# Designing a minibinder against a bacterial four-helix bundle protein

Target sequence: MKTTTPDTRWKSQDRNTASSPRGGGAAQEERKGPDLSDRLLSFTSNLLGLAGSLPEDRAGGHLAEELLRSGTAAYFRHGEAEGSPSAKEFAEKFRACLTELRVSRRALQLLAKAGLPCDGQAVRTALEEVDILIRIFFSSIRTLENKAAA

Starting binder: DDDDDEWILSKSEAKSLLKWLKKQAKKLPKKYRKLVKKIISRAKGRMKNGKLSEFFAIVAKGYVEAFVQ

A model of the two together, with the target as the first chain:
Amino acid sequence: MKTTTPDTRWKSQDRNTASSPRGGGAAQEERKGPDLSDRLLSFTSNLLGLAGSLPEDRAGGHLAEELLRSGTAAYFRHGEAEGSPSAKEFAEKFRACLTELRVSRRALQLLAKAGLPCDGQAVRTALEEVDILIRIFFSSIRTLENKAAA
Amino acid sequence: DDDDDEWILSKSEAKSLLKWLKKQAKKLPKKYRKLVKKIISRAKGRMKNGKLSEFFAIVAKGYVEAFVQ
Repeated sequence: MKTTTPDTRWKSQDRNTASSPRGGGAAQEERKGPDLSDRLLSFTSNLLGLAGSLPEDRAGGHLAEELLRSGTAAYFRHGEAEGSPSAKEFAEKFRACLTELRVSRRALQLLAKAGLPCDGQAVRTALEEVDILIRIFFSSIRTLENKAAA
Repeated sequence: DDDDDEWILSKSEAKSLLKWLKKQAKKLPKKYRKLVKKIISRAKGRMKNGKLSEFFAIVAKGYVEAFVQ
């Protein structure tokens, strides 16, 4: 099959740049449901903010690095999963994403307990969100594994 | 052939997913029902085009289960 991708403008020909200033039917099509990708992006953005607010000593710097690394990795692995050609590759990328989310949760738990000068409400909010994300990924992976075993 | 490969749900599977999603939405607190309705709307749109992927279905189930249990 000769499935050549259209061209280098493939994504820009669509909804992204064509999102109309009129929020009518076309905008609704492009905004169909908040999806997991959007939630991960928001979560990662919040982690970047938290990381930037941590003290620059050795402990704060280390936690900031972990939050940045794990949060962005989770977002990137999910993006790779969306492009996966097979159930096996999709499951591998989702597991990788779940692993990074668990690292982020551990770092956030440390922040909540350590008493470092940081925005405690932002930490609690991030902990609530990462818990939800972990549950979504875990359930998705379990479904994939059950389907493969069948 | 590989254009709509094994990652695409059959029409029967897609209908079962939609039925399941609607049933689960009734179990959710009101604040999450709107989210599940958006997921159902996306699924219906993809179903009309014959392209409701198993990837979407798996994520949609995981999403709902995270809030139900």

The structures and the effect of every replacement are computed predictions, not laboratory measurements.

## The binder's fourth helix

Trial 1. What do E54A, F55L and Q69M do to the starting design?

Prediction: Binding is predicted to stay about the same, so the starting design remains the current lead. Ala54 gives up the salt bridge to target Lys147, Leu55 rests on target Phe90 as phenylalanine did, and position 69 loses only a glancing contact. The binder shifts, apparently accommodating the combination.

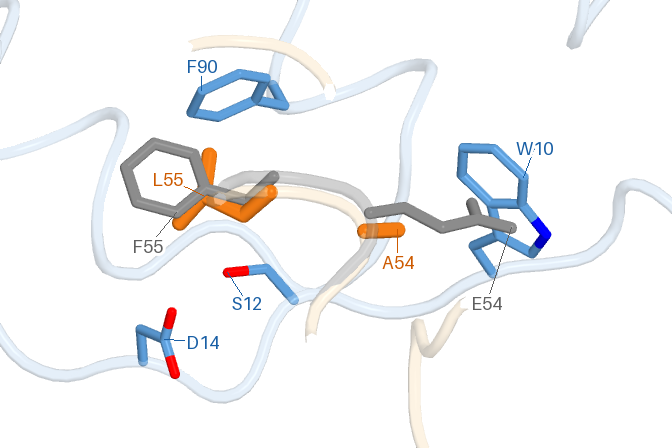
F55L and E54A near target Trp10 and Phe90, with old side chains gray, new ones orange and target residues blue. Dashes in these pictures mark polar contacts in a single prediction; the text goes by what most predictions agree on, which may be fewer bonds.

Trial 2. How does the design fare with D5I, Y63L and F67K?

Prediction: The set is predicted to impair binding and yields no reliable placement. In the current lead, Asp5 has no steady partner, Tyr63 lies against target Leu36, Arg39 and Ile136 and hydrogen-bonds to Arg39, and Phe67 covers target Ile132. Removing both rings may leave this largely nonpolar patch poorly covered.

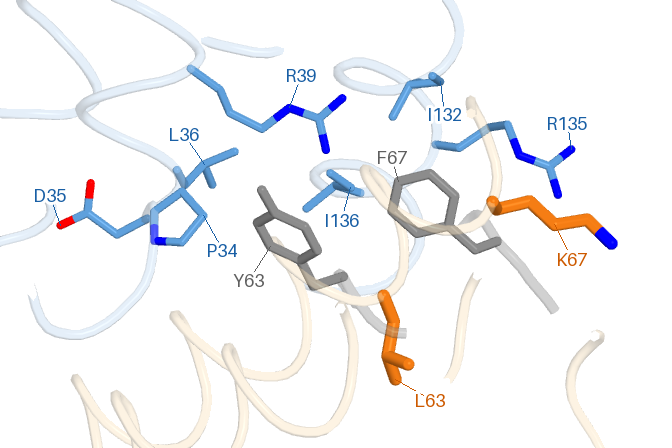
Y63L and F67K overlaid on the earlier pose, near target Leu36, Arg39, Ile132 and Ile136.

Trial 3. What follows from L35F, E54Q and Y63W?

Prediction: These replacements are predicted to impair binding, and the binder's position becomes uncertain. Phenylalanine adds bulk where Leu35 met target Pro34, glutamine removes the charge paired with target Lys147, and tryptophan lacks the hydroxyl Tyr63 can offer target Arg39. Any of these could contribute.

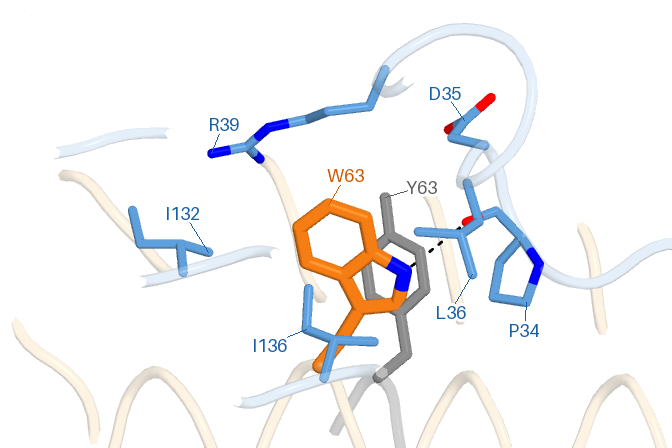
Y63W near target Pro34, Leu36, Arg39 and Ile136.

## The loop at position 7 and the face of helix 4

Trial 4. What happens with W7M alone?

Prediction: W7M is predicted to improve binding greatly, and this variant becomes the current lead. Trp7 hydrogen-bonded to the backbone of target Pro85 and touched Ser86, Ala87, Phe90 and Leu144; Met7 touches only Ala87. However, the binder repositions: its Glu13 pairs with target Arg9, and its Leu35 and Lys38 reach target Lys32. The slimmer, flexible side chain may allow a better overall fit.

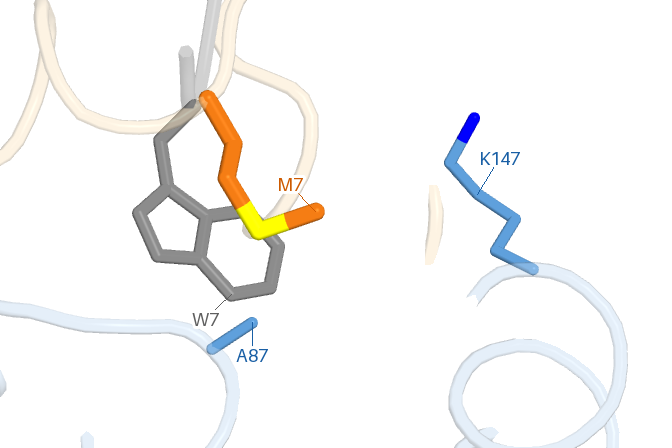
W7M with target Ala87 and Lys147, the old binder overlaid on the new pose.

Trial 5. What is the effect of Y63I?

Prediction: It is predicted to impair binding severely, leaving no dependable pose. In the current lead, Tyr63 hydrogen-bonds to target Arg39 and the Gly33 backbone while contacting Pro34 and Ile136. Isoleucine's side chain can make neither bond, which may matter when nothing else compensates.

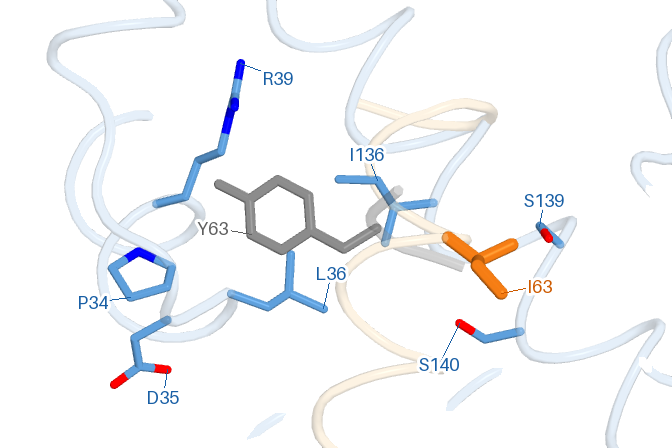
Y63I overlaid on the earlier pose, near target Pro34, Arg39 and Ile136.

Trial 6. How do N49K, F55K and V59T affect binding?

Prediction: Binding is predicted to change little, and the current lead stays. Position 49 remains without a partner. Lys55 keeps contact with target Phe90, trading Ser86 and Ala87 for hydrogen bonds to the backbone of Glu82 and Ser84. Thr59 retains target Leu36 but loses Phe94. As the binder shifts, contacts with target Arg9 and Trp10 drop away, perhaps offsetting the gains.

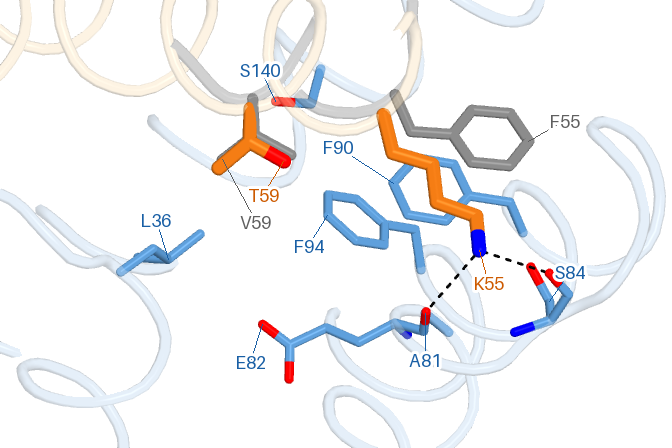
F55K and V59T near target Leu36, Glu82, Ser84, Phe90 and Phe94.

Trial 7. What comes of M7W, S16A and Y63I?

Prediction: Together they are predicted to impair binding sharply, with no convincing placement. Ser16 only grazed target Trp10. The other replacements restore the bulky tryptophan where Met7 met target Ala87 and remove Tyr63's hydrogen bonds, and both were unfavorable separately.

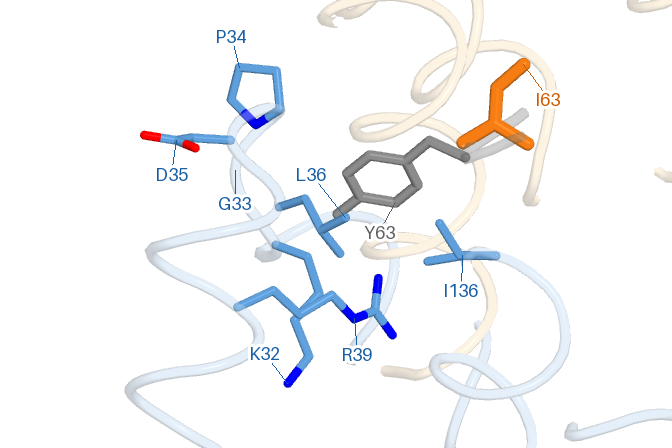
Y63I overlaid on the earlier pose, near target Gly33, Pro34, Arg39 and Ile136.

Trial 8. What do F55K, Y63I and F67Y do together?

Prediction: The combination is predicted to improve binding and becomes the current lead. Lys55 again bonds to the backbone of target Glu82 and Ser84 while lying against Phe90. Ile63 keeps only target Ile136, but Tyr67 now hydrogen-bonds to target Arg39 while still covering Ile132, as Phe67 did. Tyr67 plausibly takes over from Tyr63, which would explain why isoleucine is tolerated here, although no replacement can be credited alone.

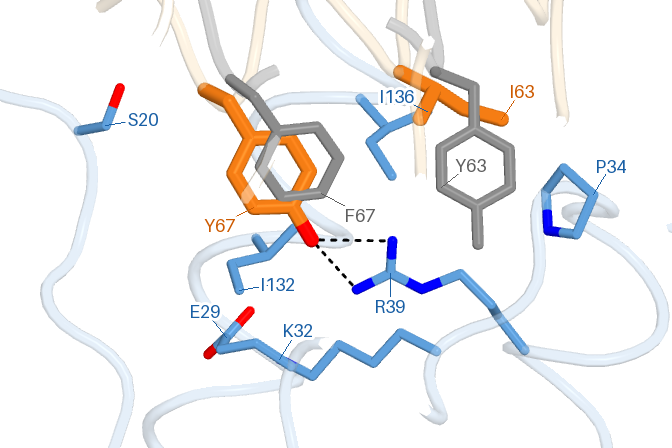
Y63I and F67Y near target Arg39, Ile132 and Ile136.

## Helix 3, its neighboring loop and helix 4

Trial 9. What is the result of K31G, K34D and L35K?

Prediction: This set is predicted to impair binding. The binder's Lys31 and Lys34 had little contact to lose, but Leu35 lay against target Pro34, and Lys35 instead puts a positive charge near target Arg39. Repulsion, or glycine loosening the helix, may drive the accompanying shift, which costs contacts with target Arg9 and Trp10.

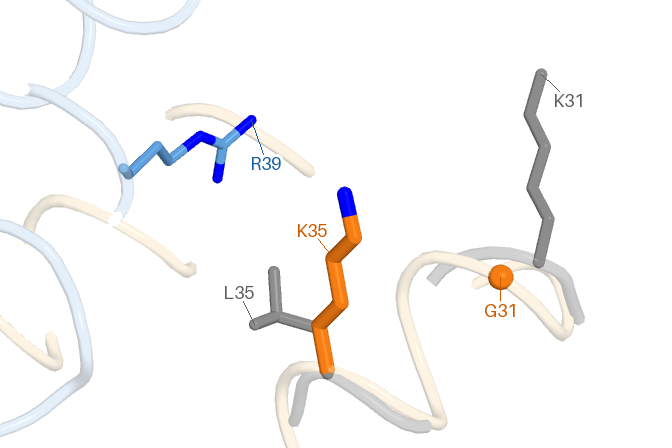
L35K and K31G with target Arg39, the old binder overlaid on the new pose.

Trial 10. How does E54V fare?

Prediction: E54V is predicted to impair binding. In the current lead, Glu54 forms salt bridges with target Arg9 and Lys147; valine merely touches Lys147. The binder moves, and its Glu13 also loses Arg9. The acid probably matters more here than in trial 1, where it paired with Lys147 alone.

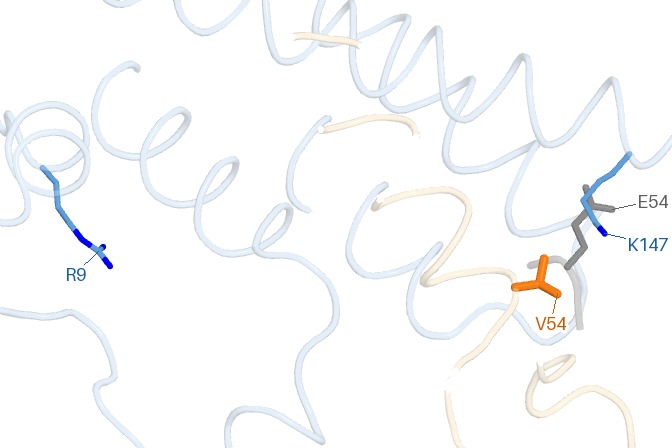
E54V with target Arg9 and Lys147.

Trial 11. What does L28A do?

Prediction: Predicted binding is essentially unchanged, and the replacement is not kept. Neither leucine nor alanine at this loop position holds a steady target contact. Elsewhere, binder Ile63 gains contact with target Pro34, without evident benefit.

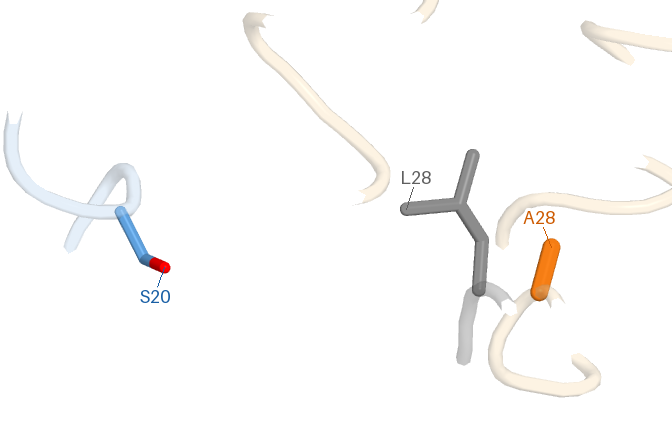
L28A near target Ser20.

Trial 12. What happens with V59T alone?

Prediction: V59T is predicted to leave binding much as it is, so Val59 stays. As in trial 6, threonine keeps target Leu36 and loses Phe94. Binder Glu65 also loses its bonds to target Gln13. Threonine's valine-like shape may be enough to fill the site.

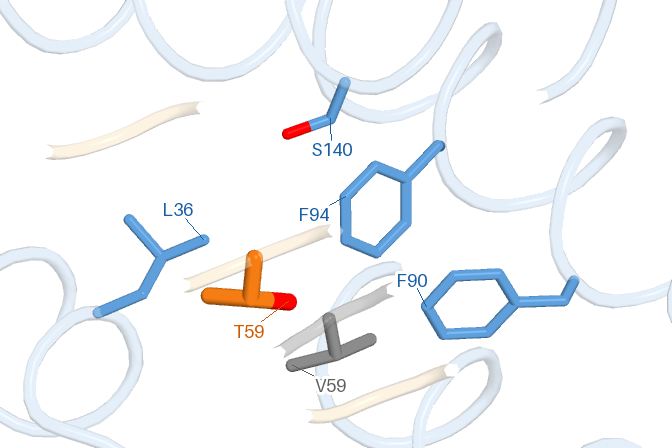
V59T near target Leu36, Phe90 and Phe94.

Trial 13. What follows from L35F, E54L and A66L?

Prediction: These replacements are predicted to impair binding greatly. Phe35 only brushes target Pro34, where leucine sat firmly. Leu54 touches target Leu144 and Lys147 but cannot form salt bridges. Leu66 still contacts target Arg135 and Ile136, yet loses Ala66's backbone hydrogen bond to Arg135. Added bulk and lost charge may both contribute to a shift that breaks contacts with target Arg9 and Trp10.

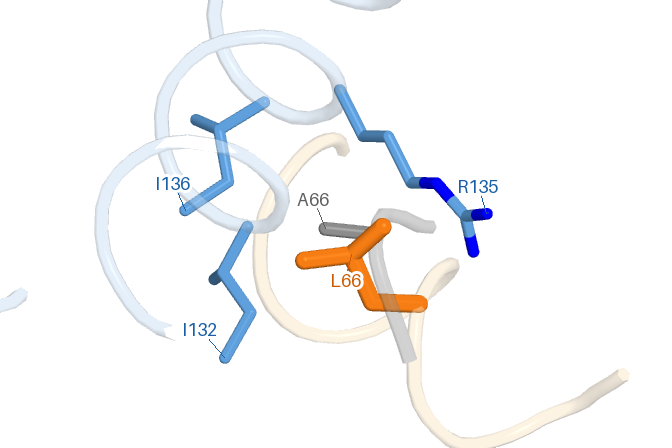
A66L with target Ile132, Arg135 and Ile136.

## Around the target's N-terminal segment

Trial 14. What is the effect of E13R?

Prediction: The charge reversal is predicted to impair binding. Binder Glu13 formed a salt bridge with target Arg9, whereas Arg13 finds no steady partner and would be expected to repel it. The binder shifts, and its Leu9 and Leu17 leave target Trp10.

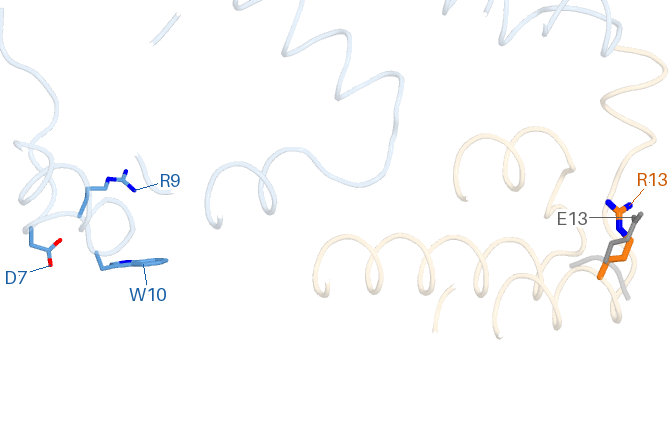
E13R near target Asp7, Arg9 and Trp10.

Trial 15. How does the design respond to M7V?

Prediction: Valine is predicted to impair binding. Met7 reached target Ala87, but the shorter, branched Val7 holds no steady contact. The binder moves, gaining contacts around target Pro34 and losing those with Arg9 and Trp10. Together with trial 4, this suggests that position 7 needs reach without a large ring.

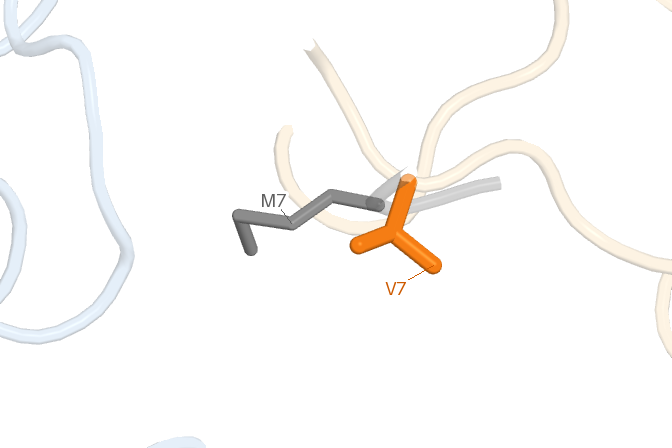
M7V, with the old binder overlaid on the new pose and no target residue near enough to draw.

Trial 16. What does E65P do?

Prediction: E65P is predicted to impair binding severely. Glu65 hydrogen-bonded to target Ser139 and to both the backbone and side chain of Gln13; Pro65 only grazes Ser139. Proline also lacks a backbone NH and may distort helix 4. Contacts with target Arg9 and Trp10 disappear as the binder shifts.

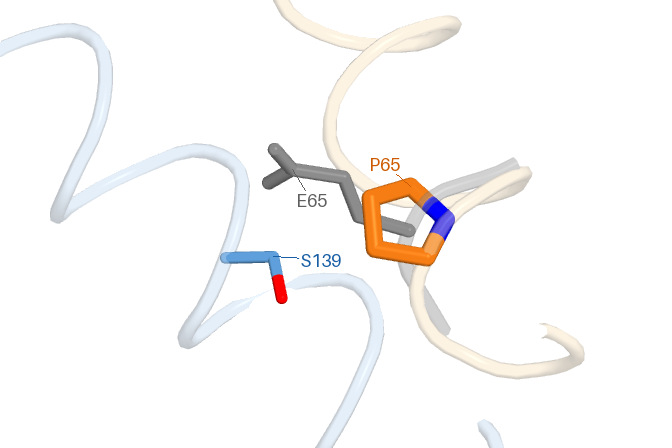
E65P with target Ser139, the old binder overlaid on the new pose.

Trial 17. What comes of L9M, L17Y and R42Y?

Prediction: The set is predicted to impair binding greatly. Met9 and Tyr17 still contact target Trp10, as the leucines did. Arg42, however, lay against target Pro34 and formed a salt bridge with Asp35, and Tyr42 does neither. That loss is a likely contributor, though it is not tested separately.

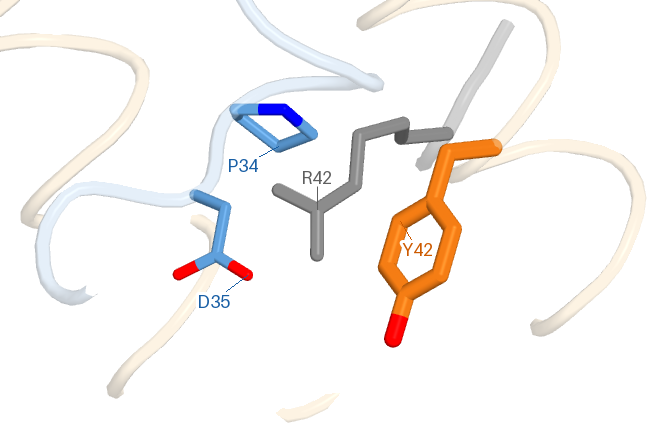
R42Y with target Pro34 and Asp35.

## What this target wants from a binder

The best design comes from trial 8 and carries W7M, F55K, Y63I and F67Y. It is predicted to bind much better than the starting design, with a confidently modelled interface.

Final binder: DDDDDEMILSKSEAKSLLKWLKKQAKKLPKKYRKLVKKIISRAKGRMKNGKLSEKFAIVAKGIVEAYVQ

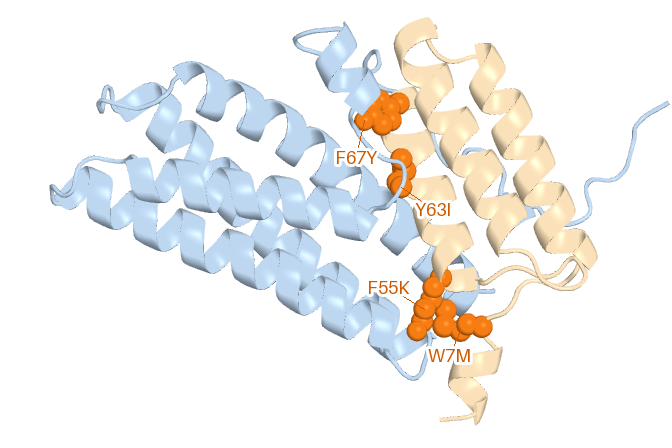
The final complex, with the target pale blue, the binder pale orange and side chains that differ from the start as orange spheres.

The predictions favor a fourth helix that combines nonpolar packing with well-placed polar groups. Binder Ile58 meets target Leu144, Val59 meets Leu36 and Phe94, and Ile63 and Ala66 meet Ile136, with threonine tolerated at 59. Lys55 suits its site by lying along target Phe90 and bonding to nearby backbone. Every lead also has a tyrosine, at 63 or 67, hydrogen-bonded to target Arg39.

Around this core, the predictions favor acids at binder positions 13 and 54 facing target Arg9, with Glu54 also reaching Lys147. They also favor Arg42 opposite target Asp35, Leu35 against Pro34, and Glu65 bonding to Gln13 and Ser139. Binder Leu9, Leu17 and Trp20 gather around target Trp10, and several unfavorable variants lose the leucine contacts there. At position 7, methionine is preferred to both tryptophan and valine.

The predictions argue against a positive charge at 13, proline at 65, a nonpolar residue at 54 in the final pose, and removing Tyr63 without another partner for target Arg39. Lysine at 35, added bulk at 35 or 66, and tyrosine at 42 also look risky, though each appears only alongside other replacements.